# Side-chain substitutions in a minibinder for an NTF2-related export protein

The target is an NTF2-related export protein from Trypanosomatidae, possibly a single domain of it.

Target sequence: MSEYADCTEVAKKALEFRQQFYQLLDNPERRGDIVALYAPNTPLLCEWNGHALPDTASIAAYLGGLPRTNHKVDCVDAQPLPGNERADSFLMTVHGVVTYDDEHKREFFQRFVIRKVEERYYIMNDYYRWLSEKE

Starting minibinder: SKEELAEKIFEKKLKRLKELYGDDDDIYGDVKSEPIKDDDDDDLTYLFLVRRGNQPWVIIIQV

Here is the predicted structure of the unmutated complex.
């Protein structure tokens, strides 16, 4: 039962983080604040649609160049990482639909590796891609 | 019903996860929780416990 309780706690953290992330991403005026969610002063393993984003500066440049987005999340999955039992680190993936400029829709997938440092959660790994196909 | 919608989304998510990890057949659902309701919200949150090998996962769906 303890592993079930750990999954419930990770689920709560994943939902909170997902809300925060997409609220910033989908608001062009606040999108720049999203950089604070990424781990500072360390190499990042981030890739968006084939574009490598190895630091917060490259993330800010890439995301700042996106048009207005609206992410509708269909589901999230989450798992605690081995050896970090108290939801201090977890993997989460997100599936949903992104709409660009209220017009162009694409299915998307995003995978985060998230680590708690002191009282804050930071993205260590971020893999985002469109799920190609279906017209 | 909201439960039927959540189950459809769960099945789609499982399919996507199996595609992501190739033909690994050891990802499977185990237990569906009762939905979680918070502060008279219209949304219900369903937790599906799944396993991949010995790794427990949770799939989280809000409807």
């Amino acid at each position: 039962m303890s592993e079930y309780a750990d999954c419930t706690e990770v689920a709560k953290k994943a939902l909170e983080f997902r809300q925060q992330f997409y609220q910033l991403l989908d608001n062009p005026e606040r999108r720049g604040d999203i950089v604070a969610l990424y781990a500072p002063n360390t190499p990042l393993l981030c890739e968006w649609n084939g574009h490598a984003l190895p630091d917060t500066a490259s993330i800010a440049a890439y995301l700042g160049g996106l048009p207005r987005t609206n992410h509708k999340v269909d589901c999230v999955d989450a798992q605690p990482l081995p050896g970090n039992e108290r939801a201090d680190s977890f993997l989460m993936t997100v599936h949903g639909v992104v709409t660009y400029d209220d017009e162009h829709k694409r299915e998307f997938f995003q995978r985060f590796v998230i680590r708690k440092v002191e009282e804050r959660y930071y993205i260590m790994n971020d893999y985002y891609r469109w799920l190609s196909e279906k017209e | 019903s909201k439960e039927e919608l959540a189950e459809k989304i769960f099945e789609k998510k499982l399919k996507r996860l199996k595609e992501l990890y190739g033909d690994d057949d050891d990802i499977y659902g185990d237990v569906k929780s009762e939905p979680i309701k918070d502060d008279d919200d219209d949304d219900l949150t369903y937790l599906f416990l799944v396993r991949r090998g010995n790794q427990p996962w949770v799939i989280i769906i809000q409807v």

All structures here are computed, and every statement about binding is a prediction drawn from those models rather than a measurement.

## 1. Q55E

Q55E leaves predicted binding about the same. On the binder's third strand, Q55 hydrogen-bonds to target Q79 and the backbone of P80, whereas glutamate only grazes Q79. Those bonds seem to add little, and the starting sequence remains the working design.

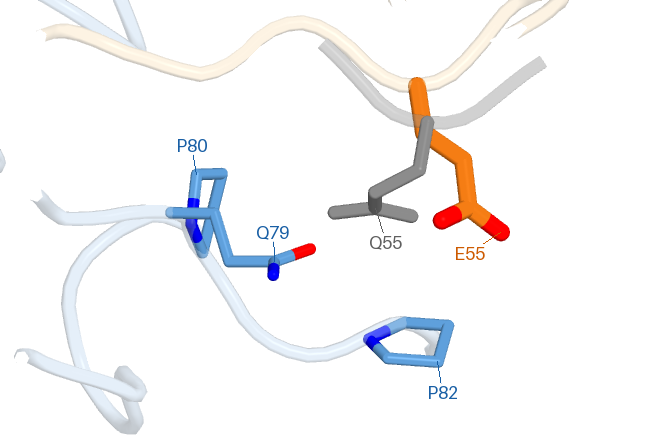
Q55E near target Q79, P80 and P82, with the old side chain gray, the new one orange and target residues blue. In every panel, a dashed line is a polar contact in that particular model; the discussion ignores those that don't recur across predictions.

## 2. L20K + V50Y

With L20K + V50Y, computed binding goes down. L20, in the binder's helix, rests against target F109, while V50, on the second strand, has no lasting target contact. The variant cannot be placed reliably on the target, so neither substitution can be singled out.

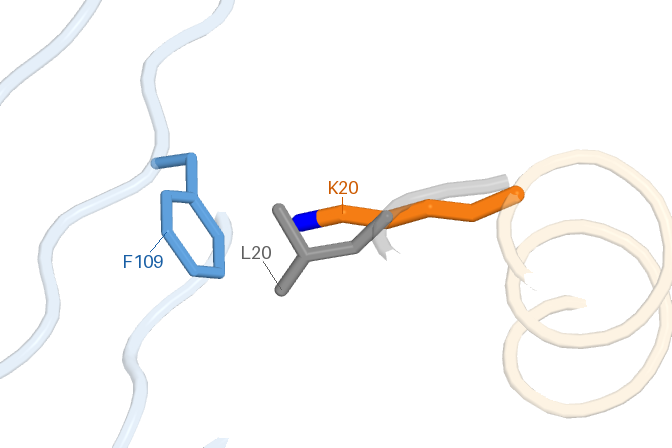
L20K beside target F109.

## 3. S33N + L47F + P56E + W57Q

S33N + L47F + P56E + W57Q is predicted to weaken binding, and its position on the target is uncertain. Binder S33 and L47 are marginal contacts, but P56 sits against target C7, and W57 covers D77 and Q79. Trading these two rings for flexible polar chains may sacrifice packing.

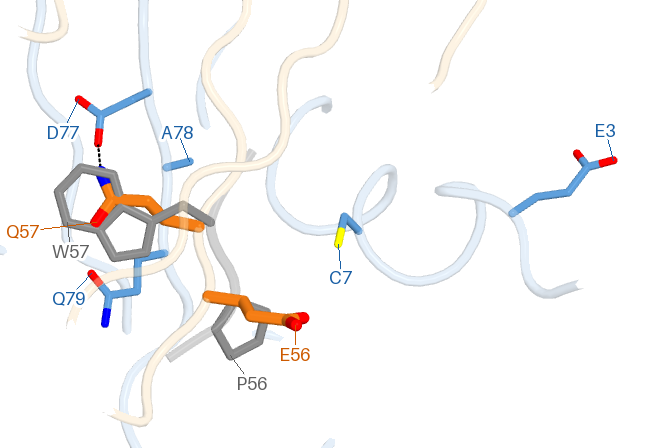
W57Q and P56E near target C7, D77 and Q79.

## 4. K12R + Y21F + P35L + L49Y

Predicted binding holds roughly level with K12R + Y21F + P35L + L49Y. Binder Y49 keeps leucine's packing against target Y4 and C7, and its hydroxyl adds a hydrogen bond to T8. Binder R12 moves a salt bridge from target E107 to D74, while F21 and L35 make no lasting contact. Binder W57 loses its hydrogen bond to target Q79, perhaps offsetting the gains, and the set is not kept.

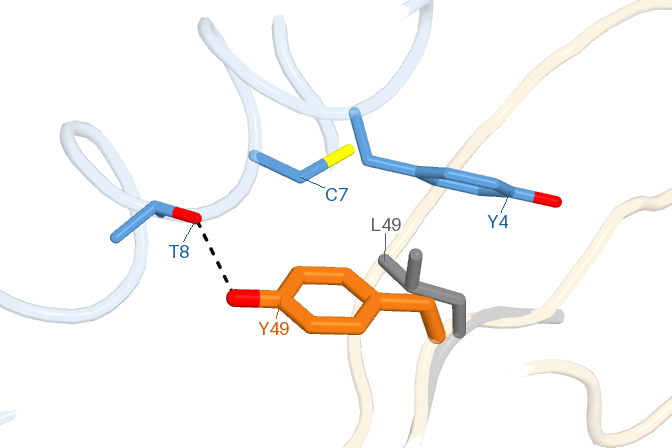
L49Y with target Y4, C7 and T8.

## 5. R16Y + L17E

R16Y + L17E is less likely to bind, by the model, and no dependable arrangement emerges. In the binder's helix, R16 lies against target H95 and forms a salt bridge with E107, which tyrosine cannot reproduce. L17 touches target D77, where glutamate could bring charge repulsion.

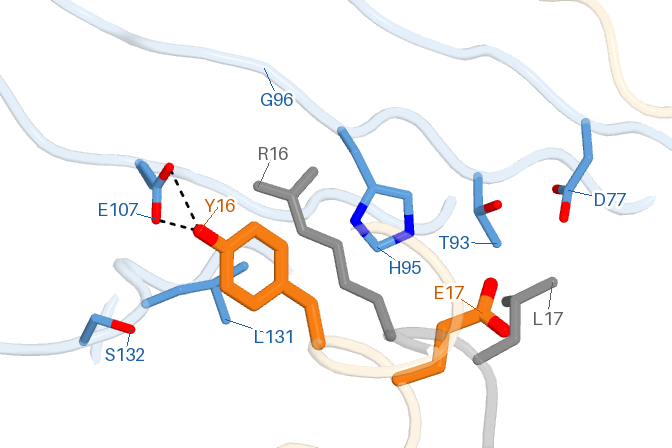
R16Y and L17E near target D77, H95 and E107.

## 6. L5E + K13R + P35E + L49Y

L5E + K13R + P35E + L49Y makes little difference to computed binding. Binder R13 preserves lysine's salt bridge with target D77 but loses its hydrogen bonds to T93 and H95. Binder Y49 again reaches target T8, and both new glutamates stay off the interface. The working design is unchanged.

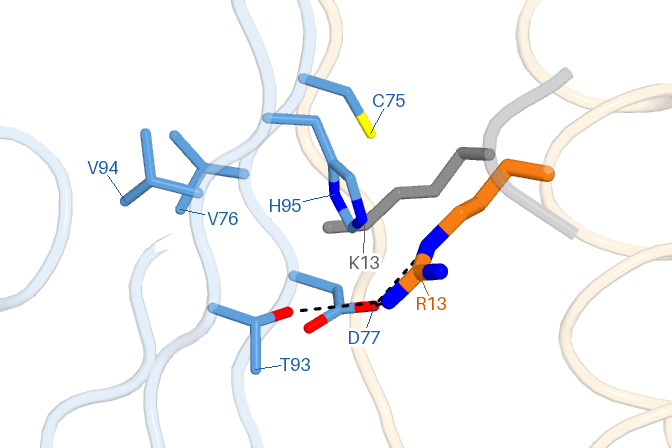
K13R near target C75, D77, T93 and H95.

## 7. R16Q + R51M + W57Y + Q62Y

Predicted binding is weaker for R16Q + R51M + W57Y + Q62Y, whose placement is unresolved. Neutral side chains cannot maintain the salt bridges from binder R16 and R51 to target E107 and E3, a plausible cost. The variant also shrinks W57 and replaces the glutamine that hydrogen-bonds to target R18.

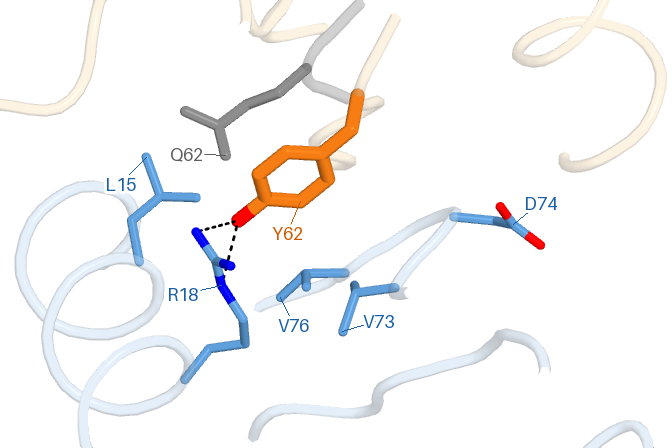
Q62Y near target L15, R18 and V76.

## 8. R16E + L17S + L47I + L49Q

R16E + L17S + L47I + L49Q is predicted to destabilize the complex, with no clear binding geometry. Reversing the charge at binder position 16 could turn attraction to target E107 into repulsion. L17S and L49Q also remove nonpolar surface from beside target D77 and Y4, respectively, while L47I alters only a glancing contact.

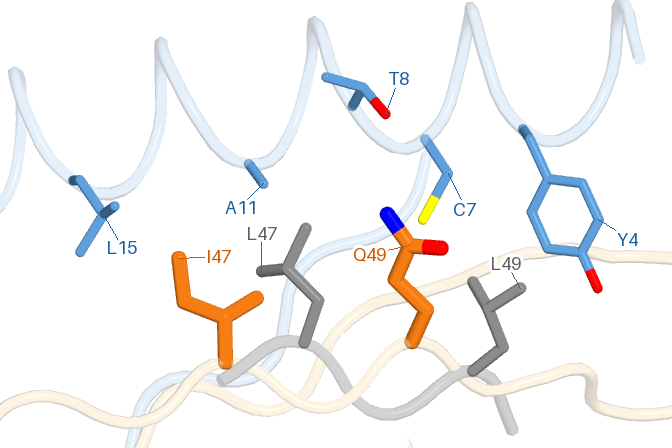
L49Q and L47I facing target Y4, C7, T8 and A11.

## 9. I9D + T45S + I59F + I60Y

Computed binding goes down with I9D + T45S + I59F + I60Y, and the model settles on no particular fit. Binder I60 nestles among target A11, L15 and V76, with its backbone hydrogen-bonded to V76. Aromatic rings here and at position 59 may crowd this strand pairing, although I9D also replaces a nonpolar contact with target C75.

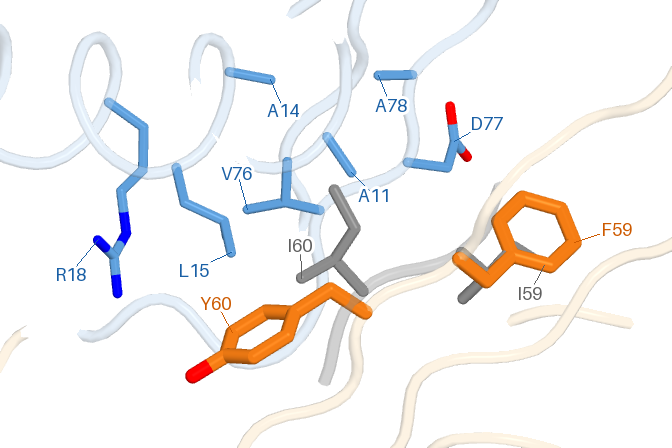
I60Y and I59F near target A11, L15, V76 and D77.

## 10. K13N + L20K + V31L + L49Y

Predicted binding is stronger with K13N + L20K + V31L + L49Y, which becomes the working design. Binder L31 now reaches target Y4, neighboring D30 packs and hydrogen-bonds there too, and Y49 bonds to target T8. Meanwhile, binder N13 retains only lysine's contact with target C75, and K20 merely brushes F109.

A closer fit around target Y4 may outweigh these losses. L49Y appeared in two neutral variants, so it cannot take the credit alone.

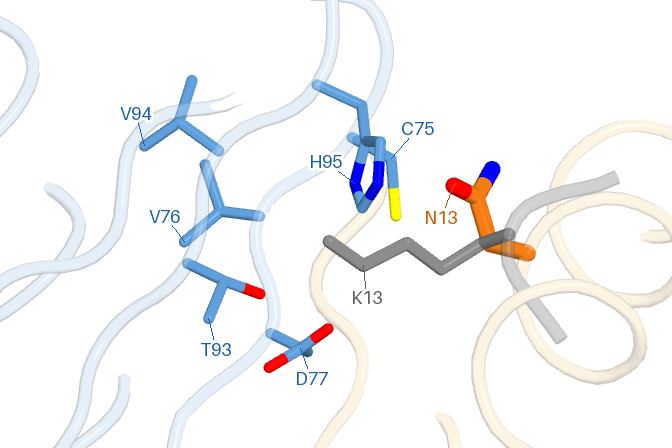
K13N near target C75, D77 and H95.

## 11. Y21I + L47N + Q55S + V58S

Y21I + L47N + Q55S + V58S makes predicted binding much weaker and leaves the docking undefined. Binder V58 fits among target C7, A11 and A78, with its backbone bonded to A78, and L47 also meets A11. Polar replacements probably suit this nonpolar patch poorly. Binder Y21 and Q55 have little target contact to lose.

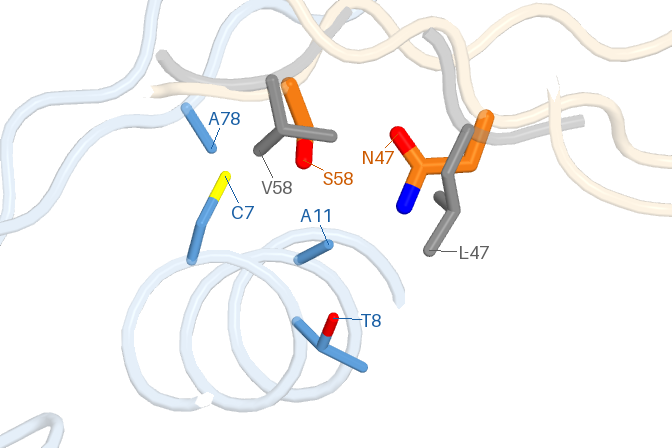
V58S and L47N near target C7, A11 and A78.

## 12. D30W + W57Y

D30W + W57Y is predicted to weaken binding. Binder D30 hydrogen-bonds to target Y4, and W57 bonds to D77 while covering Q79. A bulky ring at 30 or a smaller one at 57 could disturb these contacts, but the modeled complex is too uncertain to say which.

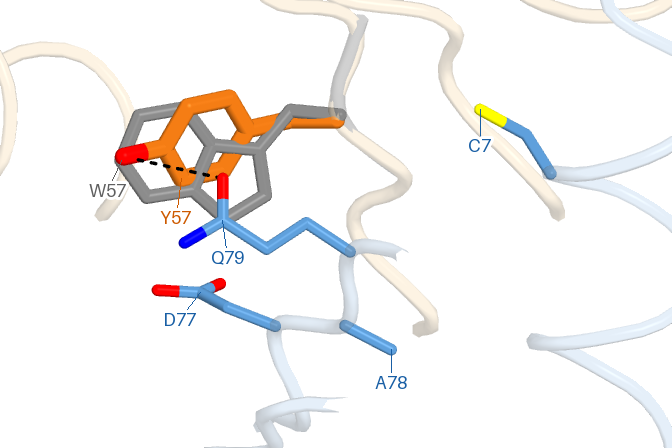
W57Y beside target D77, A78 and Q79.

## 13. Q55E + I59T

Computed binding goes up with Q55E + I59T, and both are carried forward. Threonine keeps isoleucine's strand-friendly branching, and its hydroxyl turns a packing contact with target D77 into a hydrogen bond. Binder N13 now bonds to D77 too, and E55 to target Q79, although D30 loses touch with target Y4. Q55E alone was neutral in an earlier background, which suggests that I59T or the pairing matters.

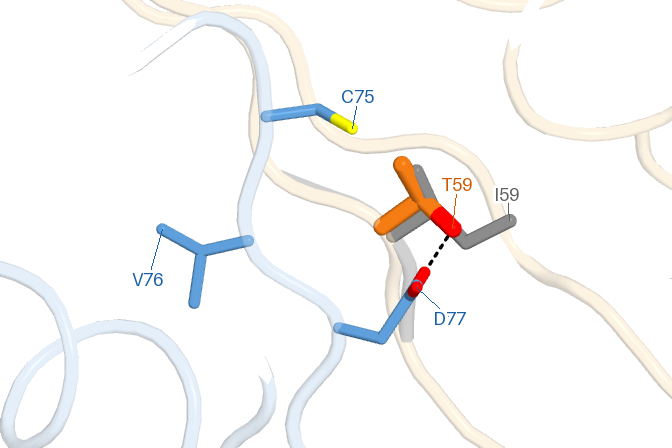
I59T near target C75, V76 and D77.

## 14. I9F + N13D + E55D + I60A

Predicted binding barely shifts with I9F + N13D + E55D + I60A, and the set is not adopted. Binder F9 and D55 preserve contacts with target D74 and Q79. Binder A60 gives up some packing but keeps the backbone bond to target V76, suggesting that a smaller side chain is tolerable. Binder D13 puts a like charge near target D77, and the contacts do not explain why this brings no net penalty.

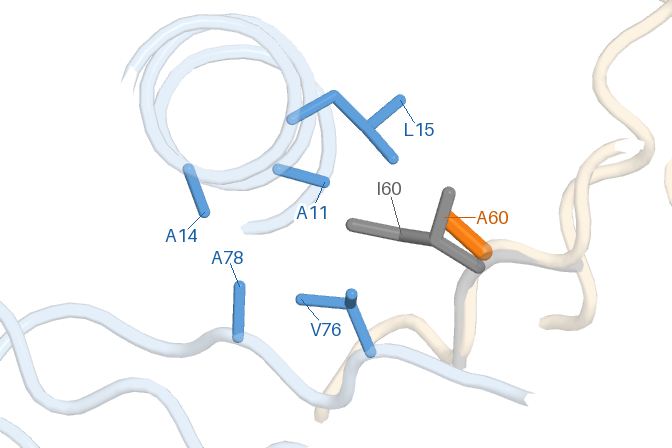
I60A near target A11, L15 and V76.

## 15. V50Y

V50Y alone is predicted to stabilize the complex greatly and joins the working design. Valine has no lasting target contact, but tyrosine reaches from the binder's second strand to hydrogen-bond with target D77, while W57 gives up its own bond there. Binder D30 and L31 also regain contact with target Y4.

The long, hydroxyl-tipped side chain probably helps seat the sheet. Because it fared poorly alongside L20K in the starting sequence, its benefit appears to depend on the substitutions accumulated since.

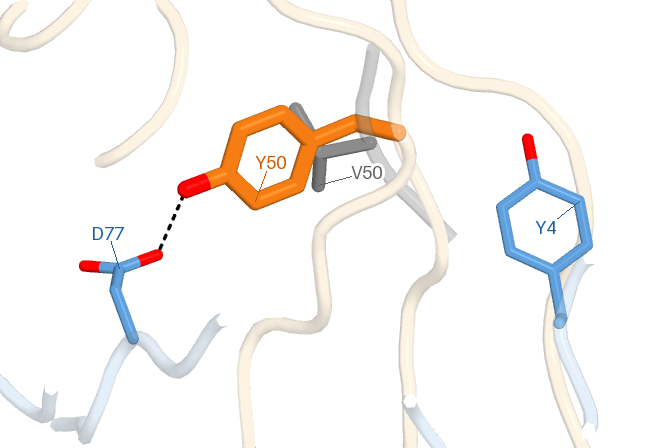
V50Y with target Y4 and D77.

## 16. D30V + Y50N + W57H + T59R

Computed binding falls sharply with D30V + Y50N + W57H + T59R, and no trustworthy placement is found. Binder Y50 and T59 both lose the hydroxyls that meet target D77, and arginine's favorable charge evidently does not rescue the set. Histidine offers less surface than W57 spreads over target D77, A78, Q79 and L91, and valine cannot copy D30's hydrogen bond to target Y4.

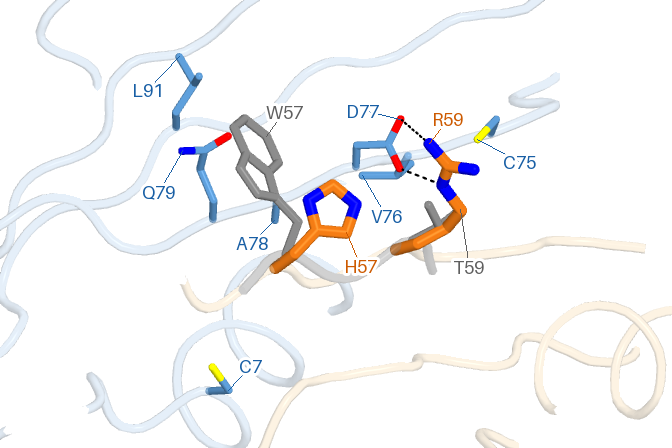
W57H and T59R near target D77, Q79 and L91.

## 17. R51Y + T59D + I60T + I61M

R51Y + T59D + I60T + I61M is far less likely to bind, by the model. Its geometry is uncertain, but binder D59 would face the like charge of target D77, and Y51 cannot form arginine's salt bridge with target E3. Binder I60 and I61, which contact target V76 and C75, change as well, so the cost may be shared.

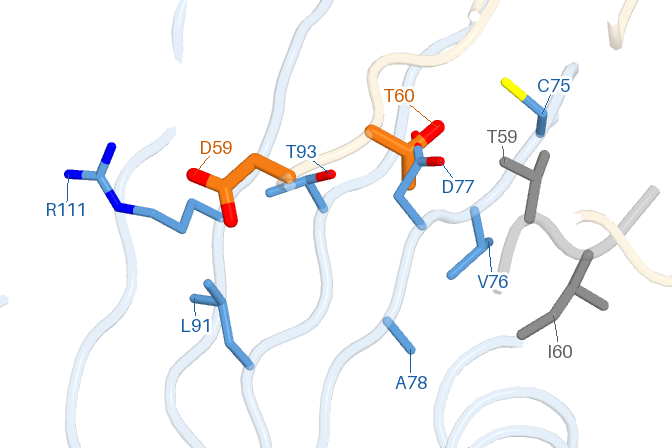
I60T and T59D near target V76 and D77, with the variant laid onto the earlier design's pose.

## 18. P56W

With P56W, predicted binding is weaker. Binder P56 tucks against target Y4 and C7, whereas tryptophan lies against E3 and Y4. The salt bridge from binder R51 to target E3 disappears, as do D30's contacts with target Y4. The larger ring seems to displace useful neighbors.

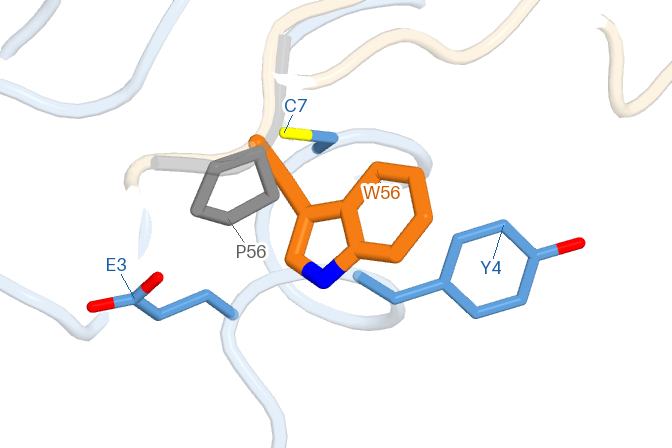
P56W beside target E3, Y4 and C7.

## 19. D43V

D43V leaves computed binding essentially unchanged and is not retained. Neither side chain at this binder loop position has a lasting target contact, consistent with the small effect.

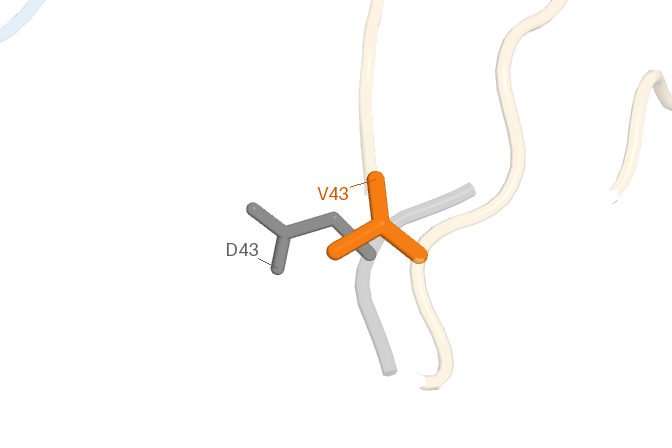
D43V, with no target residue close enough to draw.

## What the predictions favor

The best design is variant 15, carrying K13N + L20K + V31L + L49Y + V50Y + Q55E + I59T. Its predicted binding is much stronger than at the start, and its interface is modeled with confidence.

Final minibinder: SKEELAEKIFEKNLKRLKEKYGDDDDIYGDLKSEPIKDDDDDDLTYLFYYRRGNEPWVTIIQV

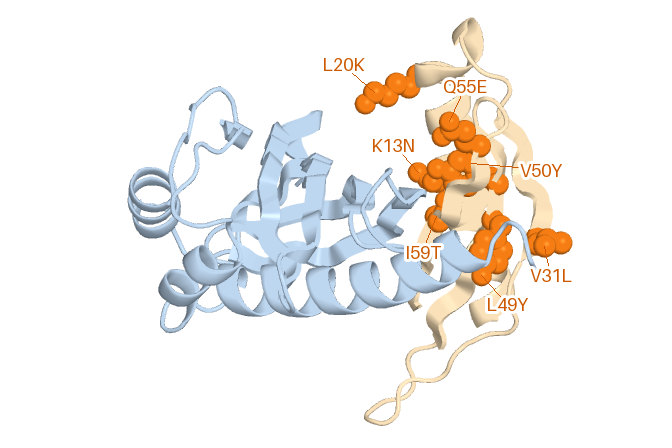
The final complex, with the target pale blue, the binder pale orange and side chains that differ from the start as orange spheres.

The predictions favor a binder strand paired with the target's sheet through backbone hydrogen bonds, from binder V58 to target A78 and from binder I60 to target V76. Compact nonpolar side chains at binder positions 47, 58 and 60 suit the patch around target A11, while the broad ring of W57 covers target D77 through Q79.

Target D77 is well served by neutral hydrogen-bond donors at binder positions 13, 50 and 59, with the clearest evidence for tyrosine at 50. Around target Y4, the models favor binder D30, L31, Y49 and a compact P56. Binder R16 and R51 supply positive charges for target E107 and E3.

Extra bulk at binder position 56 is disfavored on its own. Losing either arginine, shrinking W57, making 47 and 58 polar, or placing an acid at 59 or an aromatic ring at 60 also looks best avoided, although that evidence comes only from combined substitutions.